Mutating an antibody Fv against an iron-sulfur cluster assembly protein

The target is an iron-sulfur cluster assembly protein from an unclassified Candidatus Peregrinibacteria organism: MSVYREDIIDLYKNPLNQREIQTPDIAHSGANVLCGDRVRIYLKLADNDDGKIVADASFNGEGCAISIAAASLLTEEIKGMKLEDVLGMNTESMLGILGLTLGPARIKCGVLCLETVQEGIRKVK

The starting binder is an antibody Fv, made of heavy and light variable domains: VH: EVQLQQSGAELVKPGASVKISCKASGYTFTTYAMNWVKQSRGKSLEWIGYIYPLLSYINYNQRFKGKATLTVDKSSSTAYIQLNSLTSEDSAVYYCARRSRPILGPMAYWGQGTSVTVSS VL: DIVMTQTTSSLSASLGDRVTISCRASQDISNKLNWYQQKPDGTVKLLLYYASRLQSGVPSRFSGSGSGTDYSLTISNLEPEDIATYYCQQSNVFTSTFGGGTKLEIK

This is the structural model for those sequences.
Amino acid sequence: MSVYREDIIDLYKNPLNQREIQTPDIAHSGANVLCGDRVRIYLKLADNDDGKIVADASFNGEGCAISIAAASLLTEEIKGMKLEDVLGMNTESMLGILGLTLGPARIKCGVLCLETVQEGIRKVK
Amino acid sequence: EVQLQQSGAELVKPGASVKISCKASGYTFTTYAMNWVKQSRGKSLEWIGYIYPLLSYINYNQRFKGKATLTVDKSSSTAYIQLNSLTSEDSAVYYCARRSRPILGPMAYWGQGTSVTVSS
Amino acid sequence: DIVMTQTTSSLSASLGDRVTISCRASQDISNKLNWYQQKPDGTVKLLLYYASRLQSGVPSRFSGSGSGTDYSLTISNLEPEDIATYYCQQSNVFTSTFGGGTKLEIK
């Protein structure tokens, strides 16, 4: 297990939003076969004048510190976002959320949660 | 409404330190990162870094590592930037700014700015 | 770092005019281009974000366009309160960078 920044390790040990939403509007699972990371994303949606927004977001997952930290920060970031804006996020968005530079192998760990959220949104449409 | 109120102007000597405050109101302070931006006279804006108060999660622009230290006081909803080993190149207006999202997005809310003048 | 270039540092225009301010990125920023207004007293506010989205409370005479590396801000029907410096900023990466600014004067 790599030891990087203390705040990443703290977030890995005490993740934000690591919980199940009981009646989610979206529940979707994803996995990264290269590193064995797994995540399940839960979203609760609400309507406003401009369309649907993320009212609550949470996850459960197992994996490396990067994947858990990414899921924690992403689920906090997307609360209140329009679904179309969540679908517009990309790898640069996740690197911005993490505040890290990641090599090719680690990028997959960092984006798994975003890809899982986006896949979940697309399937409900 | 979101408001960011900064401490007043500072006149300091070279080699000293200064600490600028940014008191936030109108939102849940702990769930949005506070950004800091520098503007030297006649120059553009430079992003210094942010602190995410919920976790004390901090990211610095590499150019400001060692120069700037970001902290928060959650109980008073106040963010701070401390500038160390001041030189004339640190003379600038310093802004706090909050983005539209917890970490990403445009800087939707700005403090009024704090002028720091370093003179011998 | 992504370099943001505003080649025009200063503009003079008359009330009621239409002005356009340009901004170029050193690489594709996927429309994550924001515009800020800094008044002479130093106050800064967001005008537009993600190239063309208007911030709440900003008059509709402000508009933005562009994609890839080339972006512009247009002010139609120029008013006295529009005396300010306008900065573009990319937020495509977390080390956000700003353009050099374009100062607008009414003449």

The site is mostly helical, with a few adjoining loops. It mixes hydrophobic residues (Leu73, Met81, Ile97), acidic ones (Asp7, Glu76, Glu77, Glu84, Asp85) and basic ones (Arg5, Lys79, Lys82), along with Gly96 and Gly99. At the start, the binder's CDR-H2 loop reaches target Arg5, Leu73 and Leu98, while CDR-H3 lies against target Glu77 and Ile97. The light chain meets target Asp85 and the two glycines.

Residues are numbered sequentially along each chain, not by an antibody scheme. Every structure and binding outcome here is a computational prediction, not a measurement.

1. The first mutant has arginine in place of heavy Tyr52 and lysine in place of light Tyr50, and it ranks lower than the starting design. Heavy Tyr52, in CDR-H2, rests against target Leu73, while light Tyr50, in CDR-L2, has no consistent partner. Two aromatic rings become flexible, positively charged side chains, but the mutant cannot be placed reliably on the target, so their contacts are unknown. The starting design remains the current lead.

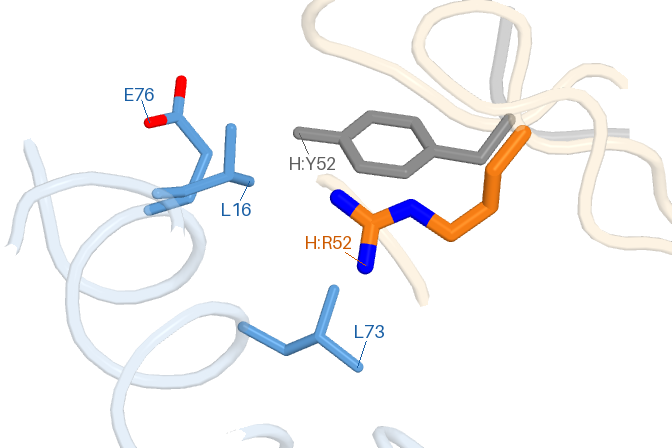
Arginine (orange) in place of heavy Tyr52 (gray), overlaid on the starting pose, with target Leu16, Leu73 and Glu76 in blue. Dashes in these pictures mark polar contacts in a single prediction; the description keeps to bonds found in a majority of the models.

2. With leucine in place of heavy Tyr57, alanine in place of heavy Pro102 and tyrosine in place of light Phe94, predicted binding is reduced. Tyr57 is a busy CDR-H2 residue: it hydrogen-bonds to target Arg5 and the Leu98 backbone, and also touches Asp7, Ile8 and Leu73. Pro102 in CDR-H3 sits against target Glu77, and Phe94 in CDR-L3 covers target Gly96 and Gly99. Disturbing any of these could be costly, but the mutant's pose is too uncertain to say which matters.

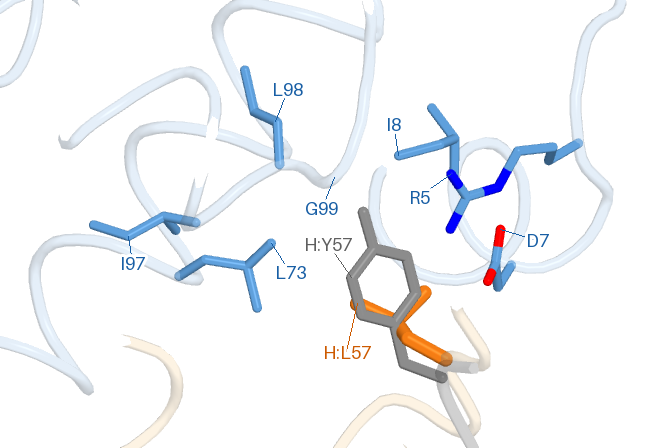
Leucine in place of heavy Tyr57, overlaid on the starting pose near target Arg5, Asp7, Ile8, Leu73 and Leu98.

3. Arginine in place of light Lys32 ranks lower. This CDR-L1 lysine only grazes target Gly88, Asn90 and Ser93. Arginine keeps the charge and brings a broader tip, yet the mutant has no dependable pose, and such faint contacts do not explain the loss.

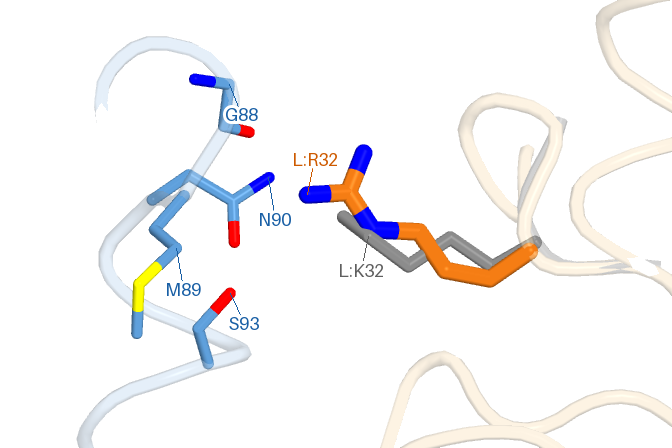
Arginine in place of light Lys32, overlaid on the starting pose near target Gly88, Met89, Asn90 and Ser93.

4. This mutant combines arginine in place of heavy Thr30, arginine in place of heavy Tyr52 and lysine in place of light Tyr50. Predicted binding is greatly improved. Heavy Arg52 trades the tyrosine's contact with target Leu73 for a salt bridge to Asp7 and a hydrogen bond to the Ile97 backbone, despite the like charge of target Arg5 nearby. Light Lys50 gains a salt bridge to target Asp85. Elsewhere, heavy Leu55 now touches target Asp7, while heavy Tyr57 loses target Ile8, Leu73 and its hydrogen bond to Leu98. The new charges appear to suit the acidic surface, but the same pair ranks lower in mutant 1. The only difference is heavy Arg30 in CDR-H1, which has no stable target contact to explain its effect. All three mutations pass into the current lead.

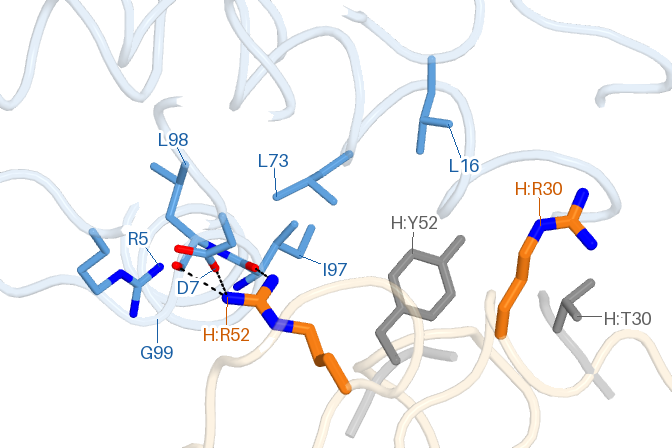
Arginines in place of heavy Tyr52 and Thr30, with target Arg5, Asp7, Leu16, Leu73 and Ile97.

5. Asparagine in place of light Ser91 ranks higher and is carried forward. Neither side chain at this CDR-L3 position engages the target consistently. Nearby, light Phe94 picks up target Leu95, while heavy Leu104 loses target Ser93. The larger polar side chain may adjust how the loops sit, though no direct contact accounts for the gain.

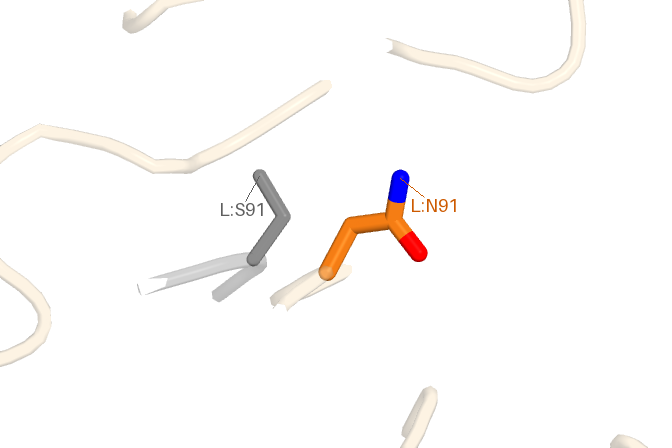
Asparagine in place of light Ser91, with no target residue close enough to show.

6. Leucine in place of heavy Tyr57, asparagine in place of light Arg53 and tyrosine in place of light Phe94 together reduce predicted binding sharply. In the current lead, Arg53 in CDR-L2 forms salt bridges with target Glu84 and Asp85, and the shorter, neutral asparagine holds neither. Tyr57 lies against target Arg5 and Gly99, whereas leucine only brushes the surface. Phe94 rests on target Leu95 and Gly96, and tyrosine, with its added hydroxyl, keeps neither contact. Losing two salt bridges is a plausible cause, but all three patches weaken at once.

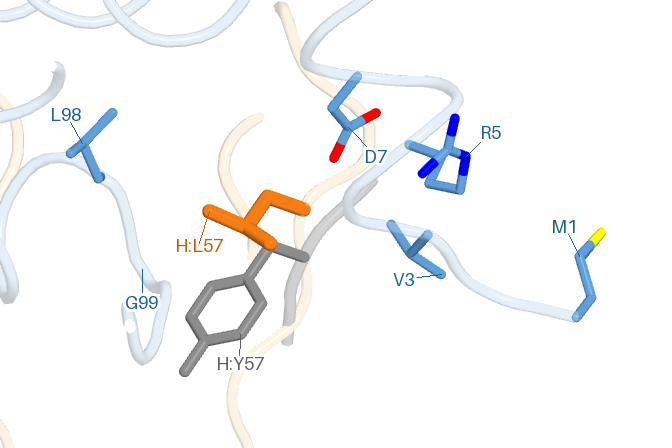
Leucine in place of heavy Tyr57, with target Arg5, Asp7, Leu98 and Gly99.

7. With glutamine in place of heavy Tyr57 and leucine in place of heavy Ile103, predicted binding is improved. Gln57 keeps the contact with target Gly99 and lets go of Arg5, so the aromatic ring seems dispensable here. Leu103 in CDR-H3 preserves the backbone hydrogen bond to target Glu77 and also settles against Ile97, perhaps because its different branching fits that hydrophobic neighbour. Heavy Arg52 adds a hydrogen bond to the target Gly96 backbone, heavy Leu55 reaches target Leu73, and light Arg53 meets target Lys82, although light Phe94 loses target Leu95. The two mutations share the credit, and both join the current lead.

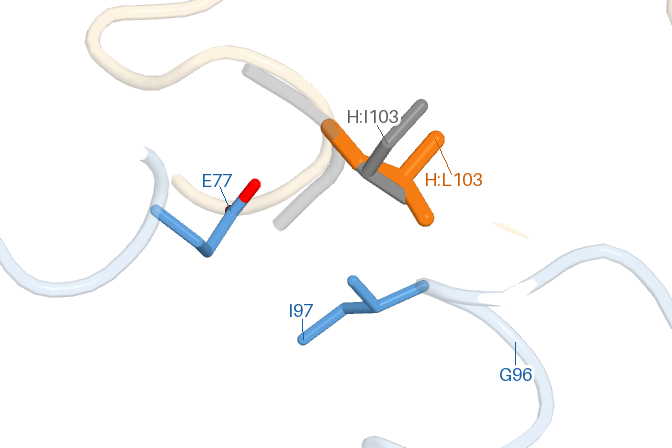
Leucine in place of heavy Ile103, with target Glu77, Gly96 and Ile97.

8. A mutant with glutamate in place of heavy Leu54, alanine in place of heavy Arg101 and tyrosine in place of light Arg53 ranks far lower. Leu54 in CDR-H2 skims target Asp7, Leu11, Leu16 and Leu73, an unpromising setting for a negative charge. Arg101 in CDR-H3 leans on target Met81, which alanine may be too short to reach. Tyrosine cannot reproduce the salt bridges from Arg53 to target Glu84 and Asp85. These are inferences from the current lead, since the mutant has no reliable placement.

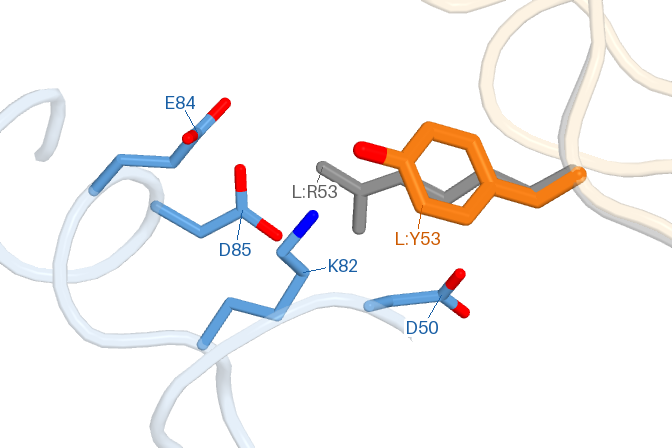
Tyrosine in place of light Arg53, overlaid on the earlier pose near target Asp50, Lys82, Glu84 and Asp85.

9. Histidine in place of heavy Tyr32 and serine in place of light Thr95 leave predicted binding essentially unchanged. These positions, in CDR-H1 and CDR-L3, make no lasting target contact before or after, which probably explains the tolerance. Neither mutation is kept.

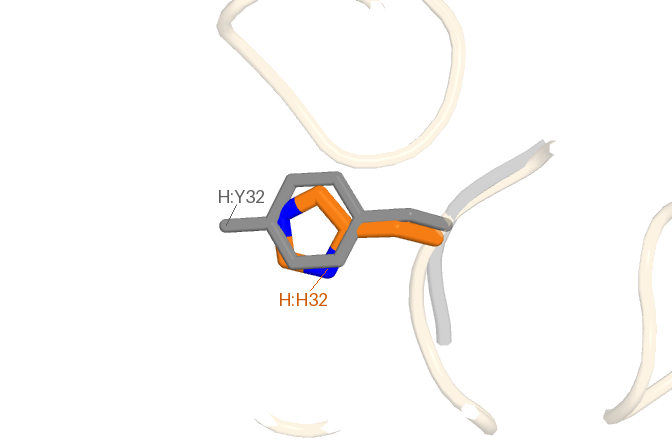
Histidine in place of heavy Tyr32, with no target residue near enough to draw.

10. Alanine in place of heavy Pro102, paired with isoleucine in place of heavy Leu103, ranks much lower. Pro102 nestles against target Glu76 and Glu77, and its rigid ring may shape the loop so that the next two residues can offer their backbones to Glu77. Isoleucine undoes a mutation from mutant 7 and may weaken the contact with target Ile97. Earlier leads accommodate that isoleucine, which casts suspicion on the loss of proline, but neither mutation is tested alone and the new pose is uncertain.

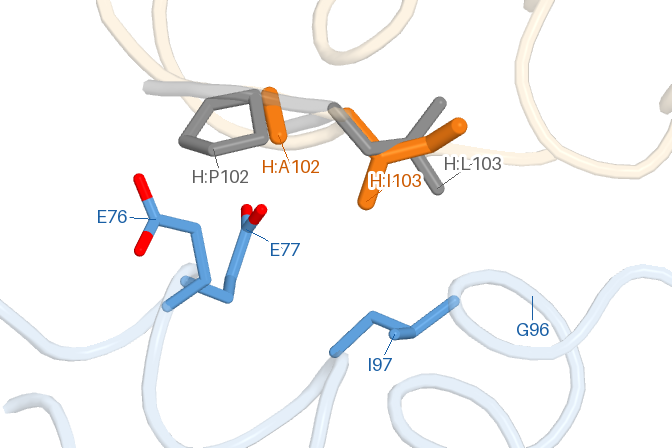
Isoleucine in place of heavy Leu103 and alanine in place of heavy Pro102, with target Glu76, Glu77, Gly96 and Ile97.

11. With glutamate in place of heavy Arg52 and tryptophan in place of heavy Gln57, predicted binding is greatly reduced. Arg52 donates hydrogen bonds to the target backbone at Gly96 and Ile97. Glutamate cannot do that, and target Asp7 may repel it. Tryptophan could also crowd the spot where Gln57 meets target Gly99, although tyrosine fits there in earlier leads. No trustworthy pose emerges to separate these possibilities.

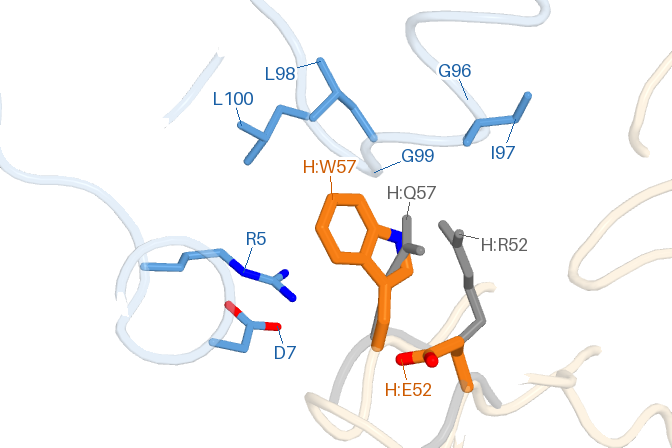
Tryptophan in place of heavy Gln57 and glutamate in place of heavy Arg52, overlaid on the earlier pose near target Arg5, Asp7, Gly96, Ile97 and Gly99.

12. The mutant carrying histidine in place of heavy Arg30 and valine in place of light Phe94 ranks far lower. Arg30 has only a glancing contact with target Leu16, and histidine has no consistent one. Phe94 lies on target Gly96, where the lack of a side chain leaves room for a flat ring, and the smaller valine loses that contact. Heavy Arg52 also loses its hydrogen bond to Gly96. A looser fit around this glycine could explain the drop, but mutants 1 and 4 show that heavy position 30 can matter too.

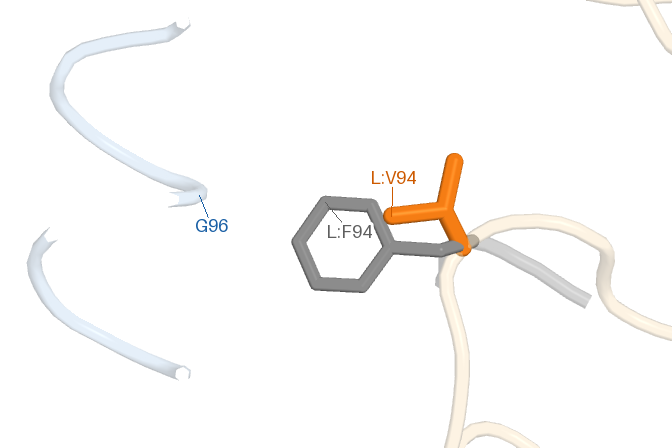
Valine in place of light Phe94, with target Gly96.

13. Asparagine in place of heavy Thr31 and lysine in place of heavy Pro102 strongly reduce predicted binding. Thr31 in CDR-H1 sits at the fringe of target Leu16 and Glu76, while Pro102 presses against Glu76 and Glu77. Lysine might seem a natural partner for two glutamates, yet the mutant finds no convincing pose. Loop shape may count for more than charge here, though the asparagine could also contribute.

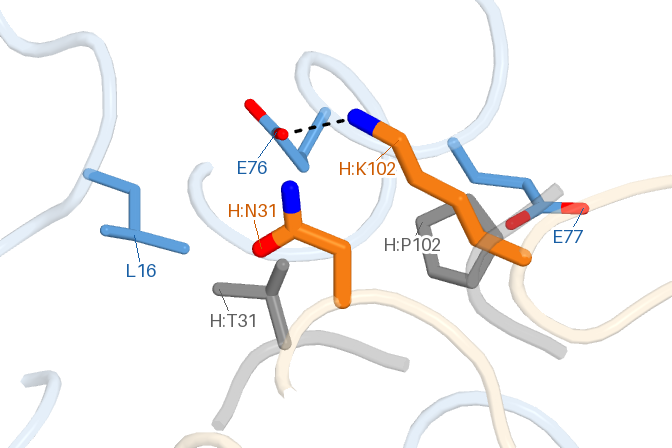
Lysine in place of heavy Pro102 and asparagine in place of heavy Thr31, with target Leu16, Glu76 and Glu77.

14. Serine in place of light Thr95, on its own, ranks about level with the current lead and is not kept. The swap removes a methyl group and retains the hydroxyl, and neither residue holds a contact with the target. This agrees with mutant 9.

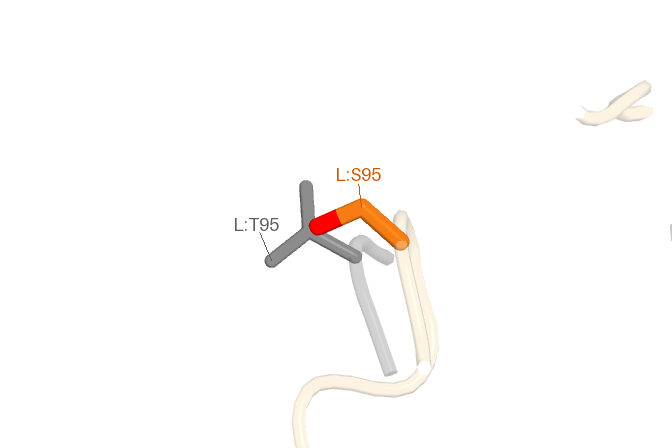
Serine in place of light Thr95, with no target residue close enough to appear.

The best design overall is mutant 7, which ranks far higher than the start and has a confidently predicted interface. It carries heavy Arg30, Arg52, Gln57 and Leu103, plus light Lys50 and Asn91.

Its sequence is: VH: EVQLQQSGAELVKPGASVKISCKASGYTFRTYAMNWVKQSRGKSLEWIGYIRPLLSQINYNQRFKGKATLTVDKSSSTAYIQLNSLTSEDSAVYYCARRSRPLLGPMAYWGQGTSVTVSS VL: DIVMTQTTSSLSASLGDRVTISCRASQDISNKLNWYQQKPDGTVKLLLYKASRLQSGVPSRFSGSGSGTDYSLTISNLEPEDIATYYCQQNNVFTSTFGGGTKLEIK

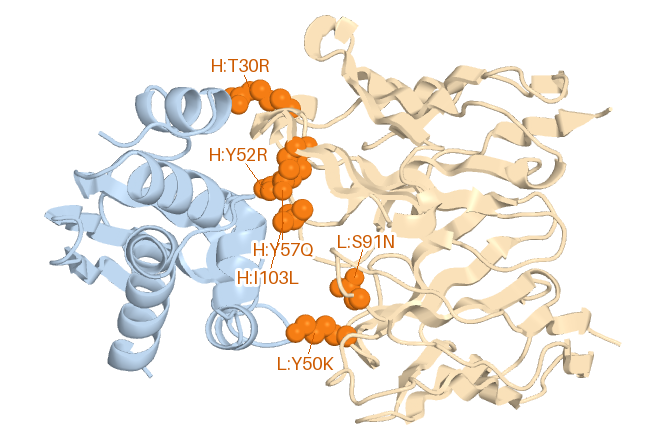
The whole final complex, with the target in pale blue, the binder in pale orange and side chains that differ from the start as orange spheres.

Against this target, the predictions favor well-placed positive charges. Light Lys50 pairs with target Asp85, and light Arg53 with both Glu84 and Asp85. Heavy Arg52 serves in the final model as a hydrogen-bond donor to the target backbone at Gly96 and Ile97. In CDR-H3, the favored arrangement has heavy Arg101 against target Met81 and a proline at heavy 102, followed by two leucines whose backbones hydrogen-bond to target Glu77.

Hydrophobic contacts complete the interface, with heavy Leu55 on target Leu73, heavy Leu103 on target Ile97 and the ring of light Phe94 on target Gly96. Glutamine is enough at heavy 57, beside target Gly99. Heavy Arg30 and light Asn91 are also favored, for reasons their contacts do not reveal.

The predictions argue against removing the charge at light 53, putting acidic residues at heavy 52 or 54, and replacing heavy Pro102 or light Phe94, although each of those warnings comes from mutants with several mutations. Arginine at light 32 is disfavored on its own in the starting design, so even a conservative swap at the rim needs checking.